Student: The target is a bacterial four helix bundle protein, and the site mixes greasy helical surface with acidic and basic side chains. How does an antibody cover the hydrophobic parts while accommodating the charges beside them?

The target sequence is: MKTQHPDLAAGGWGRFSLAEQLGNVGSEVSRALHWKNRDPRLFERAMIRALELLDLSIQDPRWRRRLKELARARELLCDAWLGGKEYRTELEDINRYFFNFALAARK

The starting antibody Fv is: VH: EVQLVQSGAEVKKPGASVKVSCKASGYTFTDHAIHWVRQAPGQGLEWIGGIFPRYSATVYRRKFQGRVTMTADTSTSTVYMELSSLRSEDTAVYYCARLSDENDNDVWGQGTLVTVSS VL: DVQVTQSPSSLSASVGDRVTITCRSSQSLRISDGSNLLSWYLHKPGKAPQLLIYEASKLASGVPDRFSGSGSGTDFTLTISSLQPEDFATYYCMQTFSRPWTFGQGTKVEIK

Backbone model:
Amino acid sequence: MKTQHPDLAAGGWGRFSLAEQLGNVGSEVSRALHWKNRDPRLFERAMIRALELLDLSIQDPRWRRRLKELARARELLCDAWLGGKEYRTELEDINRYFFNFALAARK
Amino acid sequence: EVQLVQSGAEVKKPGASVKVSCKASGYTFTDHAIHWVRQAPGQGLEWIGGIFPRYSATVYRRKFQGRVTMTADTSTSTVYMELSSLRSEDTAVYYCARLSDENDNDVWGQGTLVTVSS
Amino acid sequence: DVQVTQSPSSLSASVGDRVTITCRSSQSLRISDGSNLLSWYLHKPGKAPQLLIYEASKLASGVPDRFSGSGSGTDFTLTISSLQPEDFATYYCMQTFSRPWTFGQGTKVEIK
């Protein structure tokens, strides 16, 4: 499965604030919620897009002091995507997490 | 061009573990999931689980949960499936496959016979 | 879990015969764009499974056009319009709508 965000990976992501970056990740999580149990292809595409964007934020040096939080969010996303781990995380909870995280970053 | 090449046949005793390798070539390894499917003698095909190498994200069929571990080594483009606490009913040919339900780009390994006998 | 069930479990046919195999799913396999996530495989002893049909009706590359797939929702059919000697095999349907991905129990096609 190829990179879902080639233009952003090429450098456009670094122009966004943390709130904007996490807003984009949250948008993909919301899309995944919409397609969960309705269309497994669209669900998976949205989850992979969310992970790709989150990894770009993890690689952004501006967020060094937030890496622990971002890495935890990544773990939760992987667990919600495949559901095969001991830690079961509802996708709704992750969506709320990104919303609250993005709100905090704006302040 | 696109190939999945598996490790050779194994003979194991009950209670042991087996680790089967699947080396990928001819495509971007981290872009595609690898799945494992087995067929026991006289039985149909059975999906075991899969791994997405970029994230080391795994899913296992419930009956194998706790006995199977799938890992990926991106430096060698190789996935591994380890099955523990082997029983005679685990005797089967094990296949790795890059499966796609959106197109006809299925790629299958040649299969690995695992025999579990006393 | 989504179960898929094939019928018949086995059949005997002659070269040139029309062969029909059915696959029934415990729930609809149709997704938002109308596609049905049902594949058909051919499997011969000593060889890896071979994809014949994907998305219920699309013929895989290199597969002869005597093979066709049809159906939607819960009921699907694989048809071999004129059976050839190389078509002796076990045929499987597989759903990819929901994990765990599941195969039908198989249909063994034997020549008379």
């Amino acid at each position: 499965m190829k990179t879902q965000h080639p233009d952003l990976a090429a450098g456009g992501w670094g122009r966004f604030s943390l709130a904007e970056q996490l807003g984009n990740v949250g948008s993909e999580v919301s899309r995944a919620l919409h397609w969960k149990n309705r269309d497994p292809r669209l669900f998976e595409r949205a989850m992979i897009r969310a992970l790709e964007l989150l990894d770009l934020s993890i690689q952004d040096p501006r967020w060094r002091r937030r890496l622990k939080e971002l890495a935890r969010a990544r773990e939760l996303l992987c667990d919600a995507w495949l559901g095969g781990k001991e830690y079961r995380t509802e996708l709704e909870d992750i969506n709320r997490y990104f919303f609250n995280f993005a709100l905090a970053a704006r302040k | 061009e696109v190939q999945l090449v598996q490790s050779g046949a194994e003979v194991k005793k009950p209670g042991a573990s087996v680790k089967v390798s699947c080396k990928a070539s001819g495509y971007t390894f981290t872009d595609h999931a690898i799945h494992w499917v087995r067929q026991a003698p006289g039985q149909g095909l059975e999906w075991i689980g899969g791994i997405f190498p970029r994230y080391s994200a795994t899913v296992y069929r419930r009956k194998f949960q706790g006995r199977v571990t799938m890992t990926a080594d991106t430096s060698t483009s190789t996935v591994y499936m380890e099955l523990s606490s082997l029983r005679s009913e685990d005797t089967a040919v094990y296949y790795c496959a890059r499966l796609s339900d959106e197109n006809d780009n299925d790629v299958w390994g040649q299969g690995t016979l695992v025999t579990v006998s006393s | 879990d989504v179960q898929v069930t094939q019928s018949p479990s086995s059949l005997s046919a002659s070269v040139g015969d029309r062969v029909t195999i059915t696959c029934r799913s415990s729930q609809s396999l149709r997704i938002s764009d109308g596609s049905n996530l049902l594949s058909w495989y051919l499997h011969k002893p000593g060889k890896a499974p071979q994809l014949l049909i994907y998305e219920a009706s699309k013929l895989a590359s290199g597969v002869p056009d005597r093979f066709s797939g049809s159906g939607s929702g819960t009921d699907f059919t694989l048809t071999i319009s004129s059976l050839q000697p190389e078509d002796f095999a076990t045929y499987y349907c597989m759903q990819t709508f929901s994990r765990p991905w599941t195969f039908g129990q198989g249909t063994k096609v034997e020549i008379k």

Tutor: Every structure and binding effect we discuss is computed rather than measured. Numbering runs sequentially along each chain, without an antibody numbering scheme.

Student: What does light-chain Ile31Tyr, in CDR-L1, do?

Tutor: It is predicted to weaken binding greatly. The isoleucine rests against target Asp39, Pro40 and Arg41, where a loop meets a helix. The variant cannot be placed reliably, so a poor fit for the larger ring is only an inference. The start remains the parent sequence.

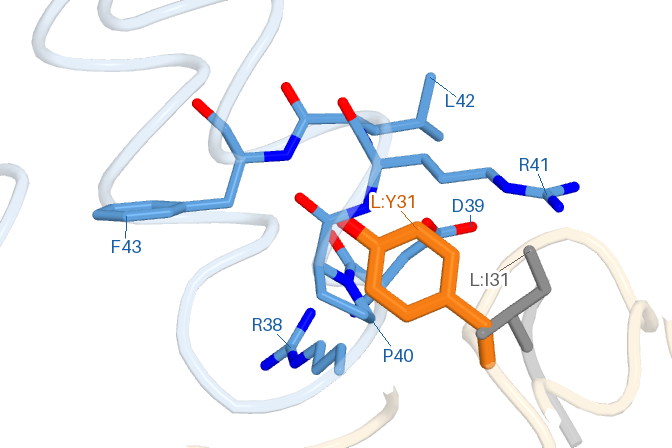
Light-chain Ile31Tyr is overlaid on the parent's pose, with the old side chain gray, the new one orange, and target residues including Asp39, Pro40 and Arg41 blue. Here and below, any dashes link polar atoms that lie close in one sampled model; the description keeps to bonds found in a majority of the models.

Student: And heavy-chain Phe52Tyr, in CDR-H2?

Tutor: The modelled interaction gets stronger, and the edit enters the parent sequence. Phenylalanine lies against target Trp81. Tyrosine keeps that contact, reaches target Leu82 and Glu44, and hydrogen-bonds to the glutamate. Nearby, heavy-chain Tyr55 gains hydrogen bonds to target Glu52 and Arg74. A ring tipped with a hydroxyl seems to suit this border between greasy and charged surface.

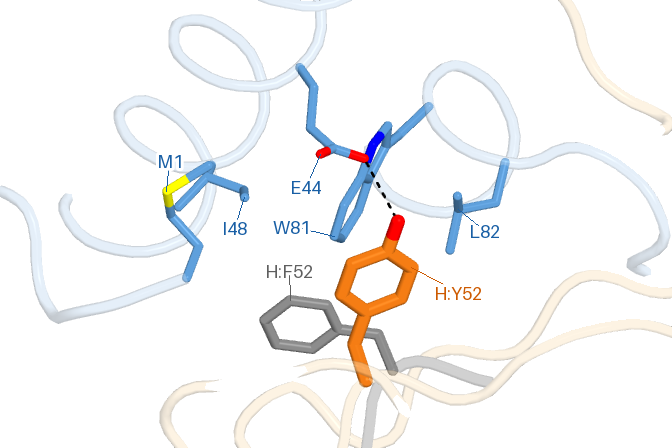
Heavy-chain Phe52Tyr is shown with target Glu44, Trp81 and Leu82.

Student: What about light-chain Asp33Arg, in CDR-L1?

Tutor: This variant is predicted to bind more weakly, so aspartate stays. It only grazes target Asp39 and Arg41, whereas arginine brings a positive charge near target Arg45, probably causing repulsion. Light-chain Ser32 also loses its backbone hydrogen bond to target Asp39.

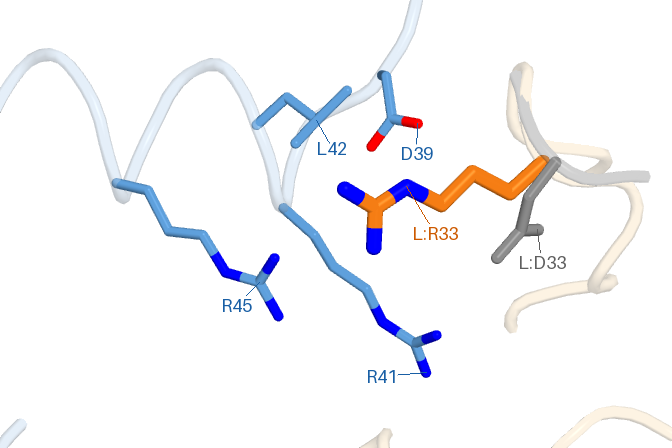
Light-chain Asp33Arg is shown with target Asp39, Arg41 and Arg45.

Student: How does its neighbour, light-chain Ser32His, fare?

Tutor: It is less likely to bind, by the model, and is dropped. Like serine, histidine touches target Trp35 and hydrogen-bonds to target Asp39, but the additional backbone hydrogen bond disappears. Target Arg41 also trades a salt bridge with heavy-chain Asp101 for one with light-chain Asp33 and loses some packing. Either disturbance could contribute.

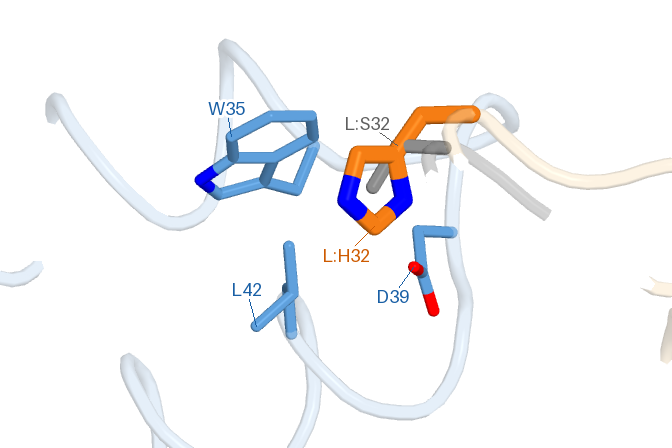
Light-chain Ser32His appears beside target Trp35, Asp39 and Leu42.

Student: Suppose heavy-chain Arg54Tyr and Thr58Met, in CDR-H2, come with light-chain Arg99Val, in CDR-L3?

Tutor: Predicted binding is far weaker, and none is kept. In the parent sequence, the two heavy-chain residues merely brush the target's N-terminus and Leu82, respectively, while light-chain Arg99 forms a salt bridge with target Glu44. Valine cannot form that bridge, but three edits and no dependable structure leave the cause open.

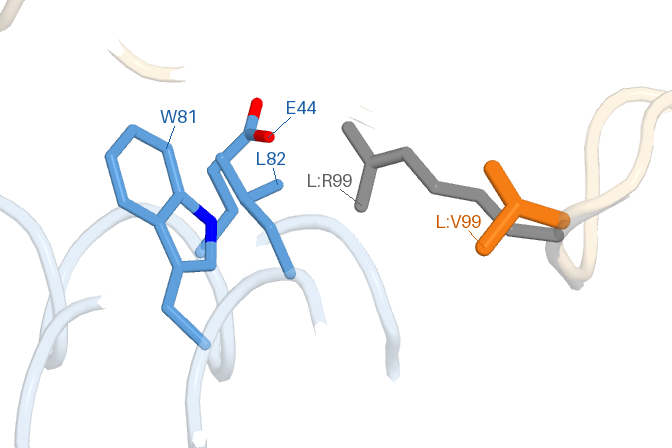
Light-chain Arg99Val is overlaid on the parent's pose near target Glu44, Trp81 and Leu82.

Student: What of heavy-chain Asp31Ser in CDR-H1, heavy-chain Asp101Gly in CDR-H3 and light-chain Leu37Phe in CDR-L1?

Tutor: The modelled interaction gets much weaker, so the parent sequence stands. Serine gives up contacts with target Met1 and Lys2, and glycine gives up a salt bridge and a backbone hydrogen bond to target Arg41. That arginine also switches its light-chain partner from Glu55 to Asp33. Phenylalanine sits more fully against target Pro40 and Arg41 than leucine does, apparently without making up the losses.

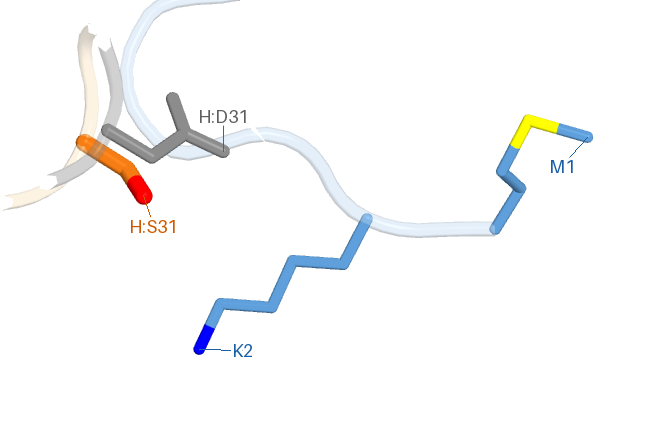
Heavy-chain Asp31Ser is shown with target Met1 and Lys2.

Student: Back in CDR-H2, what does heavy-chain Tyr52Leu do?

Tutor: It is predicted to weaken binding, and tyrosine stays. Leucine touches target Met1 and Trp81 but loses target Leu82 and the hydrogen bond to target Glu44. Heavy-chain Tyr55 also loses its bond to target Glu52. Since tyrosine outranks both leucine and phenylalanine, hydrophobic contact alone seems a poorer match here.

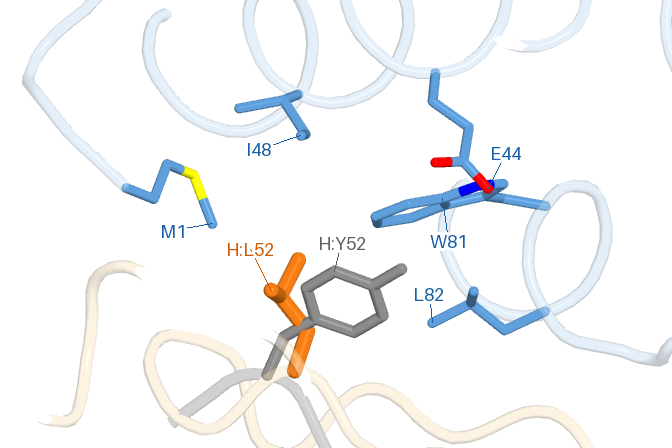
Heavy-chain Tyr52Leu appears among target Met1, Glu44, Trp81 and Leu82.

Student: And heavy-chain Tyr55Trp, in the same loop?

Tutor: This variant is predicted to bind more tightly and becomes the parent sequence. Both rings contact target Ile48, Leu51 and Trp81. In place of tyrosine's hydrogen bonds to target Glu52 and Arg74, tryptophan leans on Glu52 and bonds to target Asp55, while heavy-chain Arg54 gains a salt bridge to that glutamate. The indole plausibly fits because it combines a broad nonpolar face with a hydrogen-bond donor.

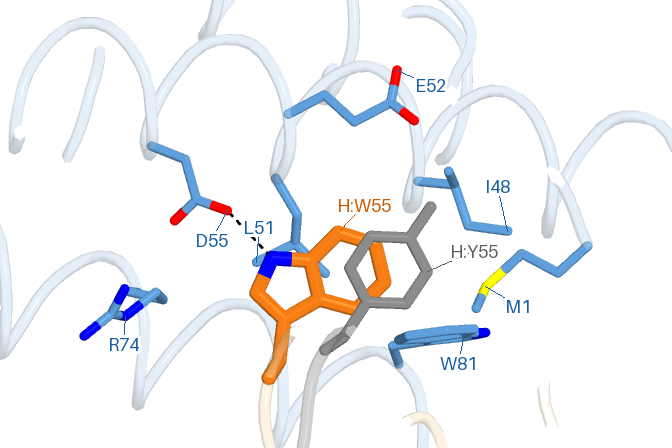
Heavy-chain Tyr55Trp is shown with target Ile48, Leu51, Glu52, Asp55 and Trp81.

Student: What happens with heavy-chain Asp31Leu?

Tutor: Predicted binding is essentially unchanged, and aspartate is retained. In this parent sequence it only skims the target's first three residues, and leucine finds no lasting contact, so there seems little to gain or lose.

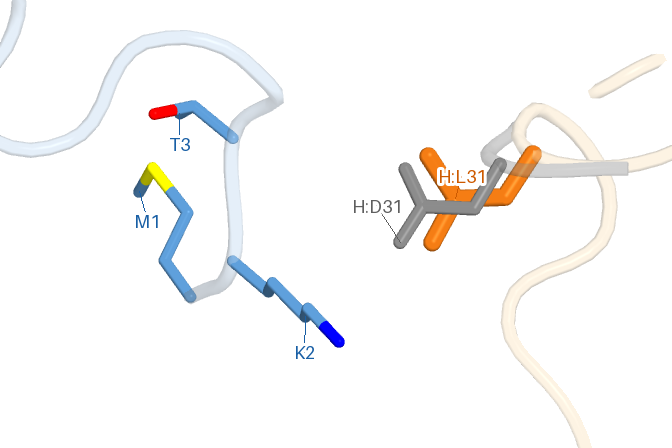
Heavy-chain Asp31Leu appears with target Met1, Lys2 and Thr3.

Student: How about heavy-chain Ala33Phe, in CDR-H1, with heavy-chain Asp101Met and light-chain Arg99Tyr?

Tutor: Together they are predicted to strengthen binding, and all three join the parent sequence. Alanine hardly reaches target Met1, whereas phenylalanine settles on target Trp81 and Leu82. Methionine replaces aspartate's polar bonds to target Arg41 with packing along target Pro40, Arg41 and Glu44. Tyrosine exchanges the salt bridge to target Glu44 for contact with Leu82.

The antibody shifts on the target, and heavy-chain Tyr52 and Arg54 lose their hydrogen bond and salt bridge, respectively. Added nonpolar burial may outweigh the lost polar bonds, but no single edit can take the credit.

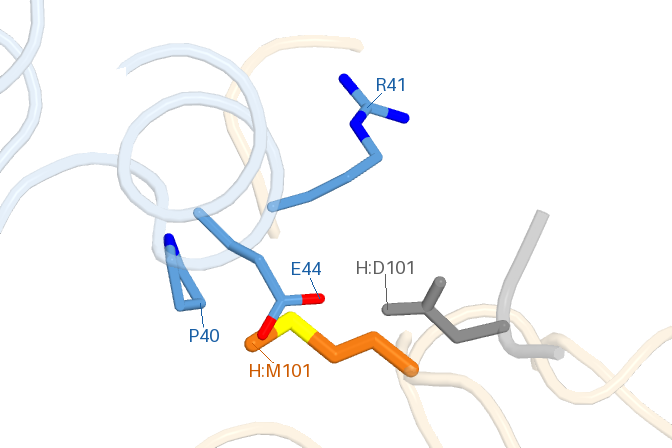
Heavy-chain Asp101Met is shown with target Pro40, Arg41 and Glu44.

Student: What does light-chain Ser32Arg do?

Tutor: The modelled interaction stays about as strong, so serine remains. Arginine loses one hydrogen bond to target Asp39, keeps the backbone one, and adds contact with target Trp35. Size alone therefore seems not to explain the histidine result; preserving the backbone bond may matter more.

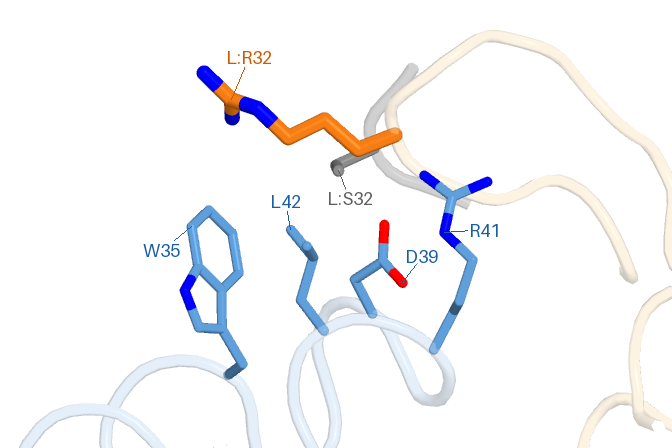
Light-chain Ser32Arg appears beside target Trp35 and Asp39.

Student: And heavy-chain Trp55Tyr and Met101Ser with light-chain Asp33Asn?

Tutor: That variant is less likely to bind, by the model, and is set aside. Tyrosine keeps only target Leu51 and Arg74 from tryptophan's broad footprint and lacks the bond to target Asp55. Serine offers a backbone hydrogen bond to target Arg41 instead of methionine's packing. Asparagine loses aspartate's salt bridge to that arginine, which pairs with light-chain Glu55 instead. Reduced packing is a likely contributor, consistent with the earlier comparison at heavy-chain position 55.

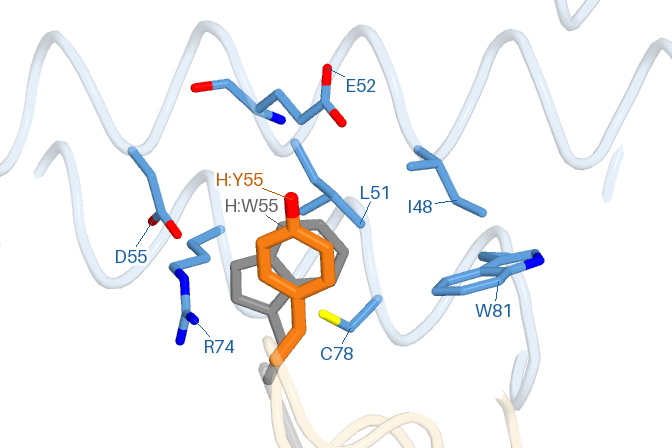
Heavy-chain Trp55Tyr is shown with target Leu51, Asp55, Arg74 and Trp81.

Student: What follows from heavy-chain Arg54Val and Ala57Gly, in CDR-H2, plus light-chain Ile31Leu?

Tutor: They are predicted to weaken binding sharply, and the parent sequence is unchanged. Beforehand, the arginine just grazes target Asp55, the alanine nestles against target Cys78 and Trp81, and the isoleucine covers target Asp39 through Arg41. No trustworthy arrangement emerges afterwards. Glycine could loosen its loop, or leucine's different branching could fit badly, but the contacts cannot tell us.

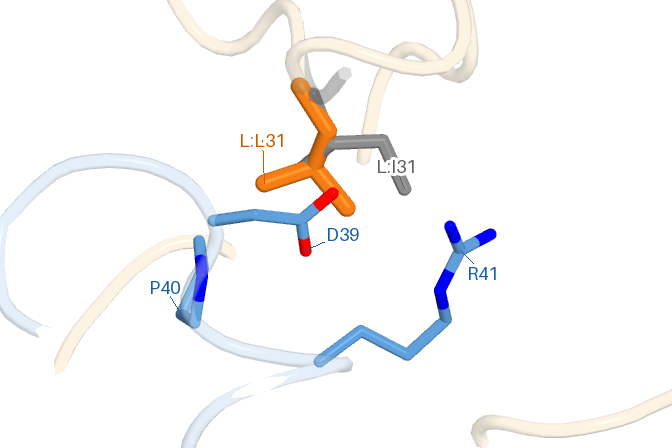
Light-chain Ile31Leu is overlaid on the parent's pose near target Asp39, Pro40 and Arg41.

Student: What about heavy-chain Asn103Ser, in CDR-H3, with light-chain Phe97Trp and Tyr99Arg, in CDR-L3?

Tutor: The variant is predicted to bind about as well and is not carried forward. Neither residue at heavy-chain position 103 holds a contact. Tryptophan keeps phenylalanine's contact with target Pro40 and adds target Asn37, while arginine still touches target Leu82 and restores the bridge to target Glu44. Heavy-chain Glu102 also pairs with target Arg41. Why these additions bring no gain is unclear.

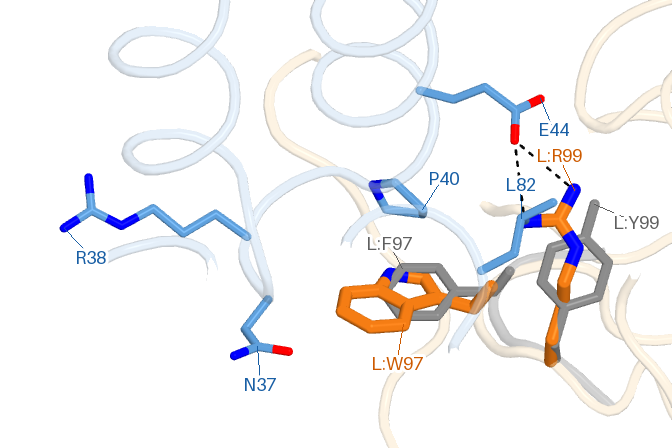
Light-chain Phe97Trp and Tyr99Arg appear with target Asn37, Pro40, Glu44 and Leu82.

Student: And heavy-chain Arg54Lys?

Tutor: Modelled binding hardly changes, so arginine stays. Lysine replaces a glancing contact with target Asp55 by a salt bridge to target Glu52. Such a pair may only repay the cost of taking its charges away from water.

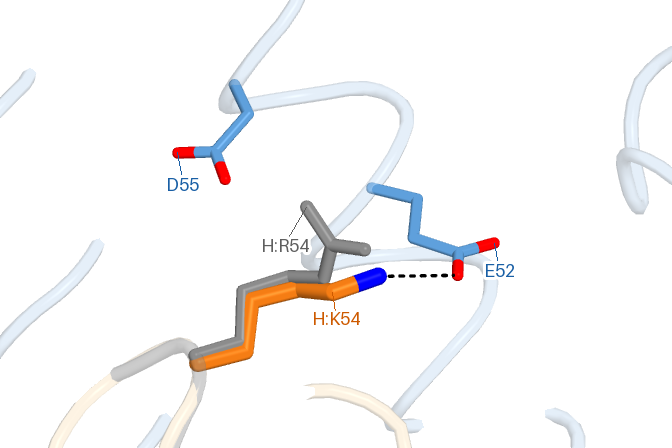
Heavy-chain Arg54Lys is shown with target Glu52 and Asp55.

Student: Which sequence ranks highest overall?

Tutor: The one carrying heavy-chain Ala33Phe, Phe52Tyr, Tyr55Trp and Asp101Met with light-chain Arg99Tyr. It is predicted to bind far more tightly than the start, and its interface is modelled with confidence.

Its sequence is: VH: EVQLVQSGAEVKKPGASVKVSCKASGYTFTDHFIHWVRQAPGQGLEWIGGIYPRWSATVYRRKFQGRVTMTADTSTSTVYMELSSLRSEDTAVYYCARLSMENDNDVWGQGTLVTVSS VL: DVQVTQSPSSLSASVGDRVTITCRSSQSLRISDGSNLLSWYLHKPGKAPQLLIYEASKLASGVPDRFSGSGSGTDFTLTISSLQPEDFATYYCMQTFSYPWTFGQGTKVEIK

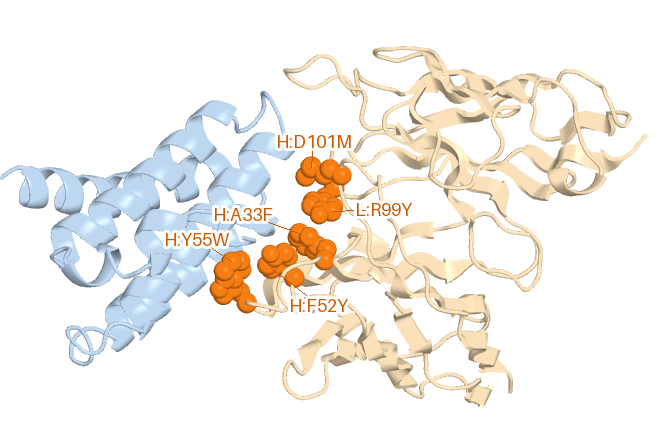
The whole complex shows the target in pale blue and the antibody in pale orange, with side chains that differ from the start as orange spheres.

Student: So what does this target want from a binder?

Tutor: The predictions favor aromatic cover over target Ile48, Leu51, Trp81 and Leu82. Single edits support tryptophan at heavy-chain position 55, where it also hydrogen-bonds to target Asp55, and tyrosine at heavy-chain position 52. Heavy-chain Phe33 and Met101 with light-chain Tyr99 are favored as a group, extending the packing across to target Pro40, although light-chain Arg99 also appears workable.

Around target Asp39 to Arg41, they favor light-chain Ile31 for packing, a residue at light-chain position 32 that preserves the backbone hydrogen bond, and an acid at light-chain position 33. They argue against tyrosine, histidine and arginine at those three positions, respectively, and against combinations that shrink heavy-chain position 101 to glycine or serine. Extra salt bridges alone bring no reliable predicted gain.